Mutating a minibinder against a bacterial DUF1257 domain-containing protein

A phenylalanine in a target loop marked the site, beside a helix and a strand whose edge paired with the binder. The target was a bacterial DUF1257 domain-containing protein, and the binder had 78 residues. All structures were modelled, and every verdict on binding came from a prediction about the interface, not a measurement.

Target sequence: MSHFTSIKTQIVEKEYLKQALTHLGYSYQEGNVQIRGYAGNRTSVEIKVVTNNPSYDIGFYKVGNAYEIVADWWGIDDIQQEQFLQQLNQRYAYNAARAKLEAQGFSLVSEEVQEGERIHLVLRRIV

Starting binder: MKKKKSLKEYAKMKIKLIKDENSNSGTLKITIEGKKRSVTFILLGKEKDIKEAKEEIENGELAEIFNQALGKSKKEEN

The predicted pose of the binder on its target:
């Protein structure tokens, strides 16, 4: 009866995941929450993303070292699975790359977003 | 052997190192250009540190992260 599917990702760090969700304009709930699917089915996740269909949610929970995305995509019309994954991966990787560069001693000097899909970051190594 | 899923186009990473003639300072510009998206990182600092960062982006710890930003998926080889 459950139509929930689970999709593996390379997303490890919750903070970069949350930043990516916020950047993409999604609202989310964090904690021990439940997502809904077909016929009122529920499953527990760590992060719940609301959709325009109030009976269907997108969730994230860790399996081992990385997050998996759990949803019943049949009932989700406002978010396309492939596009969501692509956008999420790109925003996550952007956040992770910046954090790694900062760990190497670079500090963010400026960030500029052009046309919503062009991002320019300037980072300077502080001596 | 690696098999690509009908890949007609993928993002490109351009890396340009610009040295300051008056110091040990330089600029590393990394542009990741895809079909509808681009991300540009401009790293400023001493040439030594910028070269180290370039190595990490191309071959080191950062390589997988930058590949994700290119929109490529990592495939298992069988």
């Amino acid at each position: 009866m459950s139509h929930f599917t689970s999709i593996k990702t390379q997303i490890v760090e919750k903070e970069y995941l949350k930043q990516a969700l916020t950047h993409l304009g999604y609202s989310y709930q964090e904690g021990n929450v439940q997502i809904r699917g077909y016929a009122g089915n529920r499953t527990s996740v760590e992060i719940k993303v609301v959709t325009n269909n109030p009976s269907y949610d997108i969730g994230f929970y860790k399996v081992g070292n990385a997050y998996e995305i759990v949803a019943d995509w049949w009932g989700i019309d406002d978010i396309q699975q492939e596009q969501f994954l692509q956008q999420l991966n790109q925003r996550y990787a952007y956040n992770a790359a910046r954090a790694k560069l900062e760990a190497q001693g670079f500090s963010l000097v400026s960030e500029e977003v052009q046309e919503g899909e062009r991002i320019h970051l300037v980072l300077r190594r502080i001596v | 052997m690696k098999k690509k899923k009908s890949l007609k186009e993928y993002a490109k990473m351009k890396i340009k190192l610009i040295k300051d003639e008056n110091s040990n300072s330089g600029t590393l510009k990394i542009t990741i250009e895809g079909k509808k998206r681009s991300v540009t990182f401009i790293l400023l600092g001493k040439e030594k540190d910028i070269k180290e960062a370039k190595e990490e982006i191309e071959n080191g710890e950062l390589a997988e992260i930058f590949n994700q930003a290119l929109g490529k998926s990592k495939k298992e080889e069988n």

Every mutation was made in the binder, and each variant was built on and compared with the incumbent, the best design so far.

The first variant had valine in place of Ser38, arginine in place of Leu44 and glutamate in place of Asp49. It was predicted to be damaging. Residues 38 and 44 had paired with the target strand, and Asp49 had formed a salt bridge with target Arg125. No reliable pose emerged, so repulsion between the new arginine and target Arg124 remained conjecture.

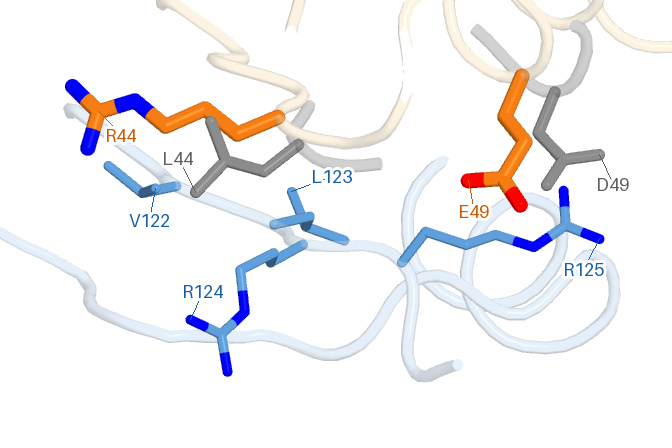
Arginine in place of Leu44 and glutamate in place of Asp49, with old side chains gray, new ones orange, and target Val122 through Arg125 blue. The close-ups each come from a single predicted structure, whose polar contacts are dashed; the description keeps to bonds found in a majority of the models.

Serine in place of Arg37, threonine in place of Ile42 and alanine in place of Gln68 were together predicted to be advantageous, giving a new incumbent. Thr42 preserved the strand pairing and added a hydrogen bond to target His120, while Ala68, in the second helix, settled against target Gln10 and Tyr92. These gains may have outweighed the salt bridge lost between loop residue 37 and target Glu117.

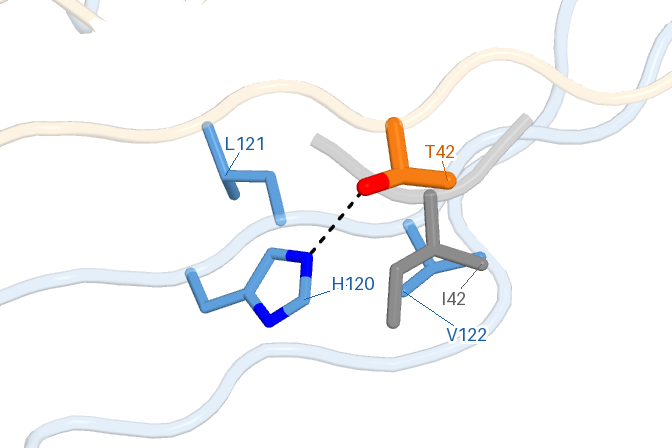
Threonine in place of Ile42, with target His120, Leu121 and Val122.

Next came tyrosine in place of Leu44, glutamate in place of Asp49 and lysine in place of Ala68, a combination predicted to be severely damaging. Tyrosine kept leucine's contacts, but Glu49 lost the salt bridge to target Arg125 and Lys68 lost touch with target Tyr92. Preserving the charge at 49 was apparently not enough to preserve the bridge.

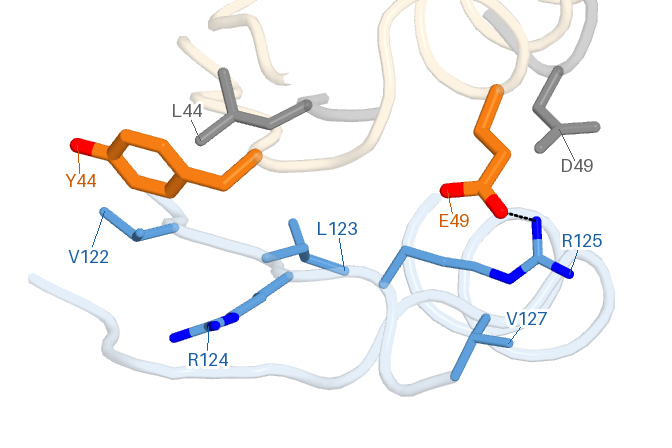
Tyrosine in place of Leu44 and glutamate in place of Asp49, with target Val122, Arg124 and Arg125.

Leucine in place of Val39, alone, was predicted to be advantageous and was kept. Valine had rested against target Gln90, whereas the longer leucine reached from the binder's pairing strand to target Ala93, Tyr94 and Ile119. It probably filled the hydrophobic space between the target's helix and strand more completely.

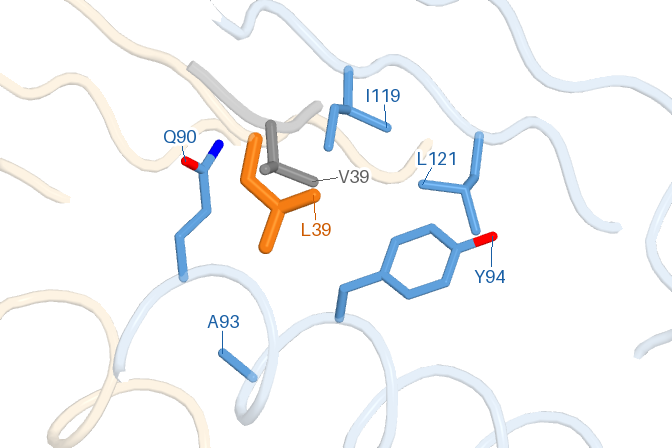
Leucine in place of Val39, with target Gln90, Ala93, Tyr94 and Ile119.

Glutamate in place of Leu44 was predicted to be tolerated, leaving the incumbent unchanged. It retained the strand pairing and added a salt bridge to target Arg124, while binder Ala68 lost contact with target Tyr92. The cost of drawing charged groups out of water may have offset the bridge.

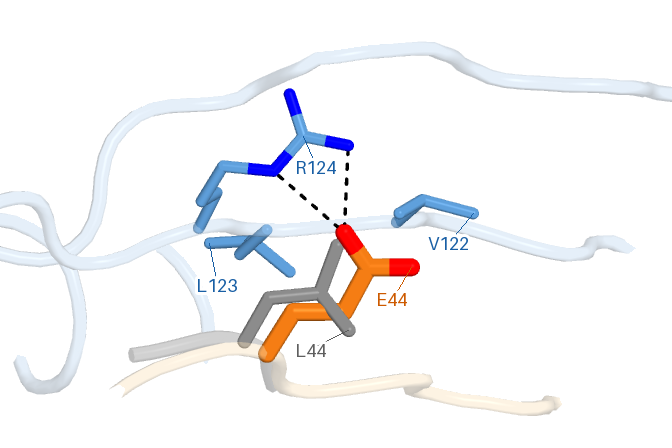
Glutamate in place of Leu44, with target Val122, Leu123 and Arg124.

Lysine in place of Asn22 was predicted to be tolerated and was not adopted. Neither side chain made lasting contact with the target from this loop.

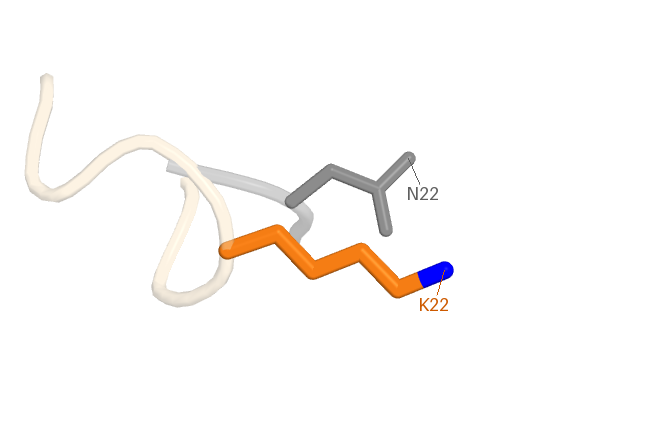
Lysine in place of Asn22, with no target residue near enough to draw.

A variant with arginine in place of Glu33, leucine in place of Ile65 and leucine in place of Phe66 was predicted to be strongly damaging. The charge reversal removed a salt bridge to target Arg118. In the second helix, residue 65 left target Ala96, Ala97 and Lys100, and residue 66 also left Ala97. Alanines offer a shallow surface, so covering them may depend on side-chain shape as much as hydrophobicity.

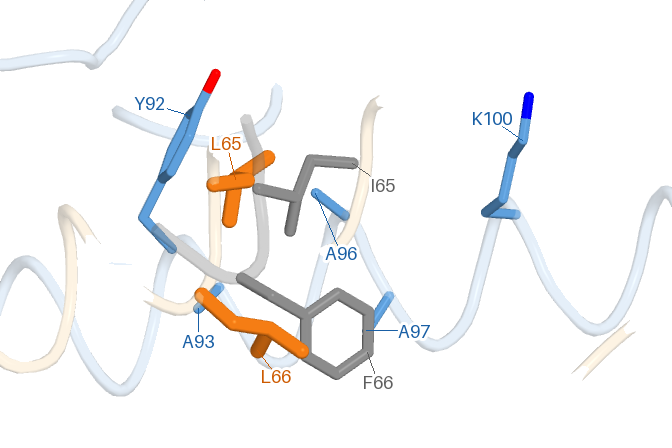
Leucines in place of Ile65 and Phe66, with target Tyr92, Ala93, Ala96, Ala97 and Lys100.

Glycine in place of Ala69 was predicted to be advantageous and entered the incumbent. Both residues only grazed target Asn89 and Ala93, and binder Glu33 lost its bridge to target Arg118, so the contacts did not explain the gain. Removing a methyl group may have eased the approach of the second helix.

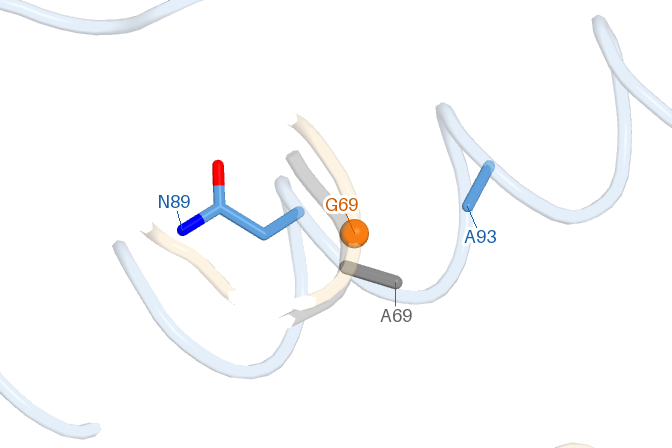
Glycine in place of Ala69, with target Asn89 and Ala93.

Serine in place of Lys36, histidine in place of Thr40, tryptophan in place of Leu44 and isoleucine in place of Ala53 were jointly predicted to be severely damaging. Strand pairing survived and residue 36 stayed peripheral. Trp44 lost contact with target Val122, while Ile53 reached target Leu101 as well as Phe106. Crowding by the larger side chains was possible, but the contacts did not account for so large a decline.

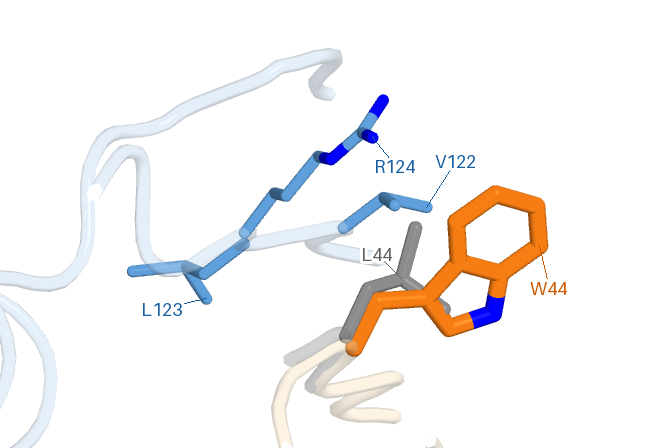
Tryptophan in place of Leu44, with target Val122, Leu123 and Arg124.

With serine in place of Thr42, leucine in place of Ala53 and serine in place of Gly69, the change was predicted to be damaging. Ser42 kept the hydrogen bond to target His120, although serine generally favors strands less than threonine does. Leu53 met target Leu101 and Phe106 as binder Ile50 left Phe106, suggesting competition for room along the first helix. Ser69 only skimmed the target.

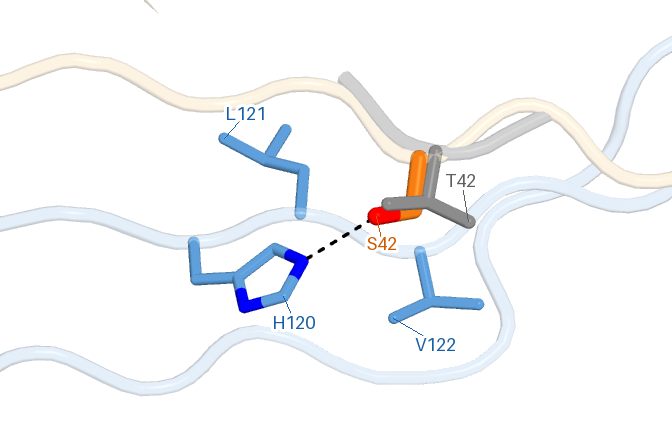
Serine in place of Thr42, with target His120, Leu121 and Val122.

Phenylalanine in place of Ile50, aspartate in place of Leu62 and serine in place of Asn67 were predicted to be highly damaging as a set. The pose shifted, residue 50 left target Phe106, and Ser67 made no lasting contact. Asp62 formed a salt bridge with target Lys100 but lost Leu101, and binder Ile65 came away from target Ala96, Ala97 and Lys100. The charge pair seemed a poor exchange for hydrophobic packing.

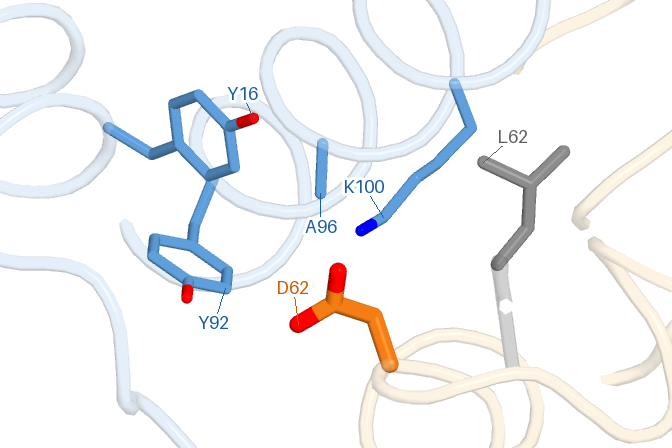
Aspartate in place of Leu62, with the old binder overlaid on the new pose near target Tyr92, Ala96 and Lys100.

Another variant combined serine in place of Lys46, histidine in place of Gly71, proline in place of Ser73 and asparagine in place of Glu77. It was predicted to be damaging. In the binder's tail, His71 gained hydrogen bonds to target Gln10 and Asn89. Pro73 lay against target Ile7 and Leu85 but lost serine's hydrogen bond to the backbone of target Lys8, a possible cost. Residues 46 and 77 made no lasting contact.

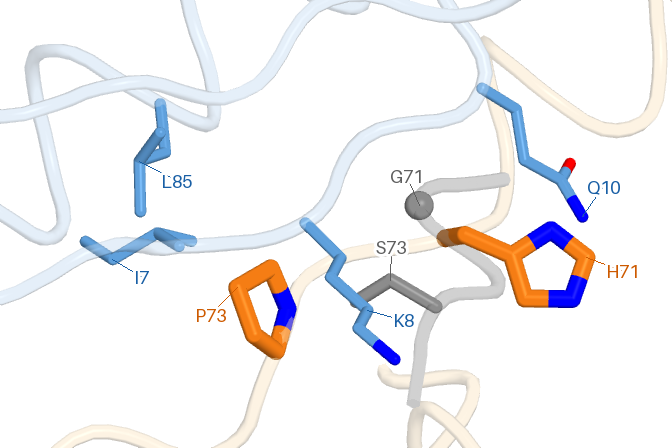
Proline in place of Ser73 and histidine in place of Gly71, with the old binder overlaid on the new pose near target Ile7, Lys8, Gln10 and Leu85.

Arginine in place of Lys72 was predicted to be tolerated, and the incumbent stood. This tail position kept its charge but lost a backbone hydrogen bond to target Gln10, perhaps balanced by the return of binder Glu33's bridge to target Arg118.

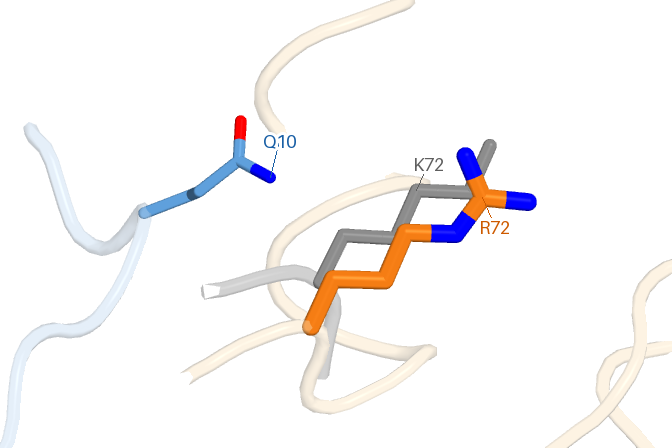
Arginine in place of Lys72, with target Gln10.

Taken together, threonine in place of Leu44, tyrosine in place of Glu61 and serine in place of Gly69 were predicted to be damaging. Thr44 kept the backbone pairing but no longer lay against target Val122 and Arg124, and Tyr61 found no partner. Either the lost packing or the return of a side chain at 69 could have contributed.

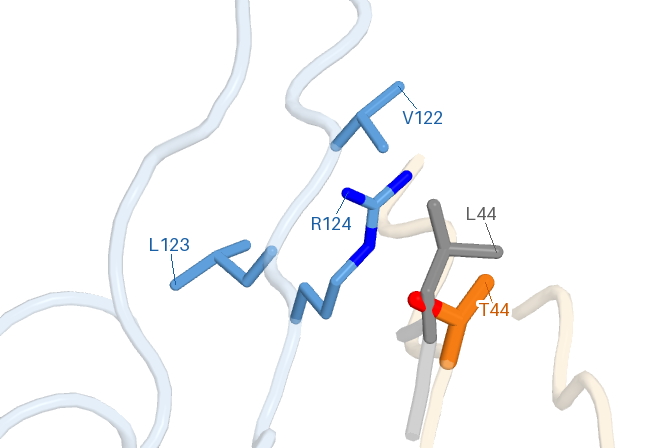
Threonine in place of Leu44, with target Val122, Leu123 and Arg124.

Glutamate in place of Leu44, now on the incumbent carrying Gly69, was again predicted to be tolerated and was not retained. The salt bridge to target Arg124 reappeared with strand pairing intact, but brought no clear benefit.

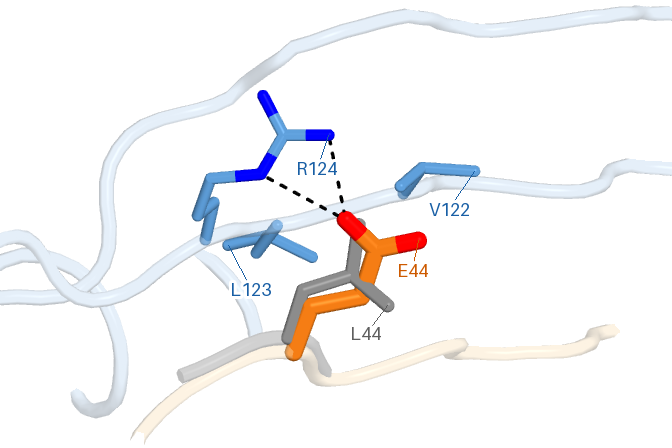
Glutamate in place of Leu44, beside target Val122, Leu123 and Arg124.

Next came lysine in place of Ala11, glutamate in place of Leu44, threonine in place of Ala53 and valine in place of Ile65. This set was predicted to be advantageous and became the incumbent. From a loop, Lys11 hydrogen-bonded to the backbone of target Gln86. Glu44 bridged to target Arg124, Thr53 eased away from target Phe106, and Val65 preserved isoleucine's contacts. Binder Lys8 and Glu56 also reached target Glu82 and Gln104, respectively. Since Glu44 alone had been neutral, the gain probably involved the other mutations, though none was isolated.

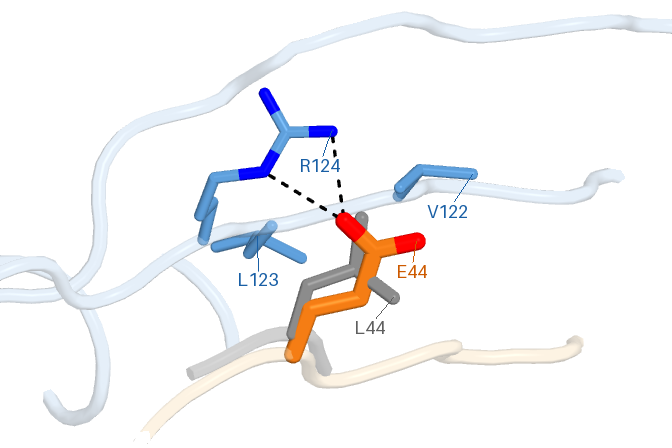
Glutamate in place of Leu44, near target Val122, Leu123 and Arg124.

Asparagine in place of Lys8, leucine in place of Glu44 and glutamine in place of Ala68 were predicted to be damaging. The binder moved, with residue 8 leaving target Glu82, residue 44 losing its bridge to target Arg124, and residue 68 leaving target Tyr92. Lysine at 68 had lost that same contact, suggesting a preference there for a small side chain.

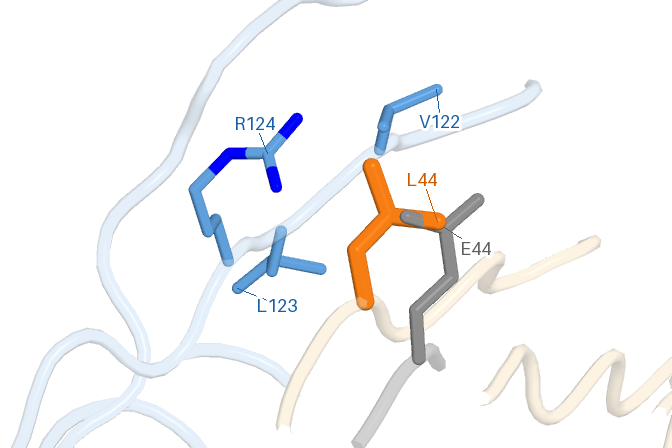
Leucine in place of Glu44, with target Val122, Leu123 and Arg124.

A combination of arginine in place of Ser37, alanine in place of Thr53, lysine in place of Asn67 and alanine in place of Gly69 was predicted to be damaging. Arg37 leaned on target Gln90 and gave up serine's hydrogen bond to target Gln86, while binder Lys8 and Lys11 lost packing contacts. Ala53 regained target Phe106, and residues 67 and 69 remained marginal. Disturbed loop contacts and the restored methyl at 69 were both plausible causes.

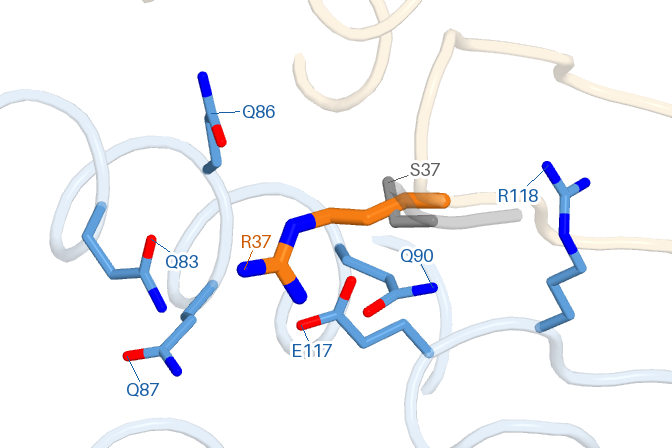
Arginine in place of Ser37, with target Gln86, Gln90 and Glu117.

Serine in place of Gly34 was predicted to be tolerated and did not displace the incumbent. This loop serine only brushed target Arg118, to which neighboring binder Lys35 gained a backbone hydrogen bond.

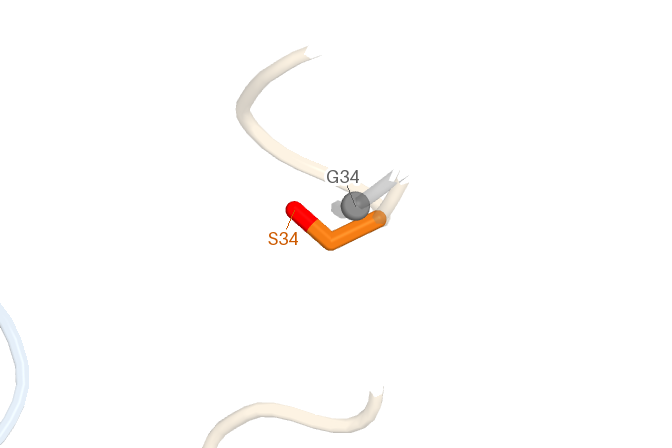
Serine in place of Gly34, with no target residue near enough to draw.

The best design overall carried Lys11, Ser37, Leu39, Thr42, Glu44, Thr53, Val65, Ala68 and Gly69. Together these mutations were predicted to be highly advantageous over the start, with a confidently modelled interface.

Final binder: MKKKKSLKEYKKMKIKLIKDENSNSGTLKITIEGKKSSLTFTLEGKEKDIKETKEEIENGELAEVFNAGLGKSKKEEN

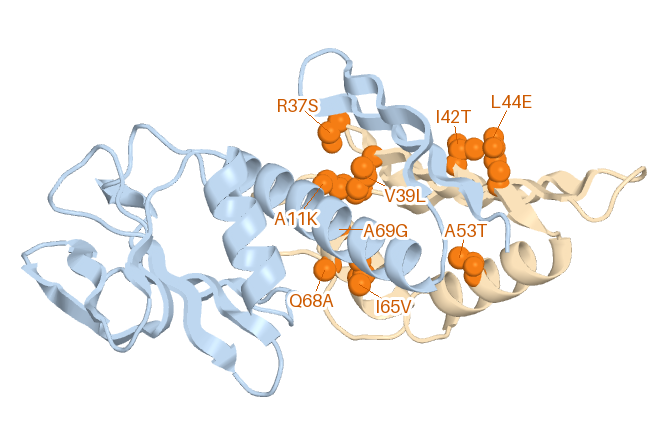
The final complex, with the target pale blue, the binder pale orange and side chains that differ from the start as orange spheres.

The predictions favored a binder whose residues 38 to 44 paired with the target strand from Glu117 to Arg125. On one face, hydrophobic Leu39, Phe41 and Leu43 covered the target from Tyr94 to Phe106, with leucine at 39 supported by a single mutation. The other face suited polar Thr42 beside target His120 and either leucine or glutamate at 44. In the binder's helices, the favored designs kept aspartate at 49 for target Arg125, isoleucine at 50 for target Phe106, and hydrophobic Leu62, isoleucine or valine at 65, and Phe66 against the target helix. Small residues followed: alanine at 68 and glycine at 69, the latter also supported alone.

The predictions disfavored variants with arginine, threonine or aromatics at 44, glutamate at 49, large hydrophobic residues at 53, aspartate at 62, leucines at 65 and 66, or longer side chains at 68, though these warnings all came from combined mutations. An added salt bridge did not by itself improve predicted binding.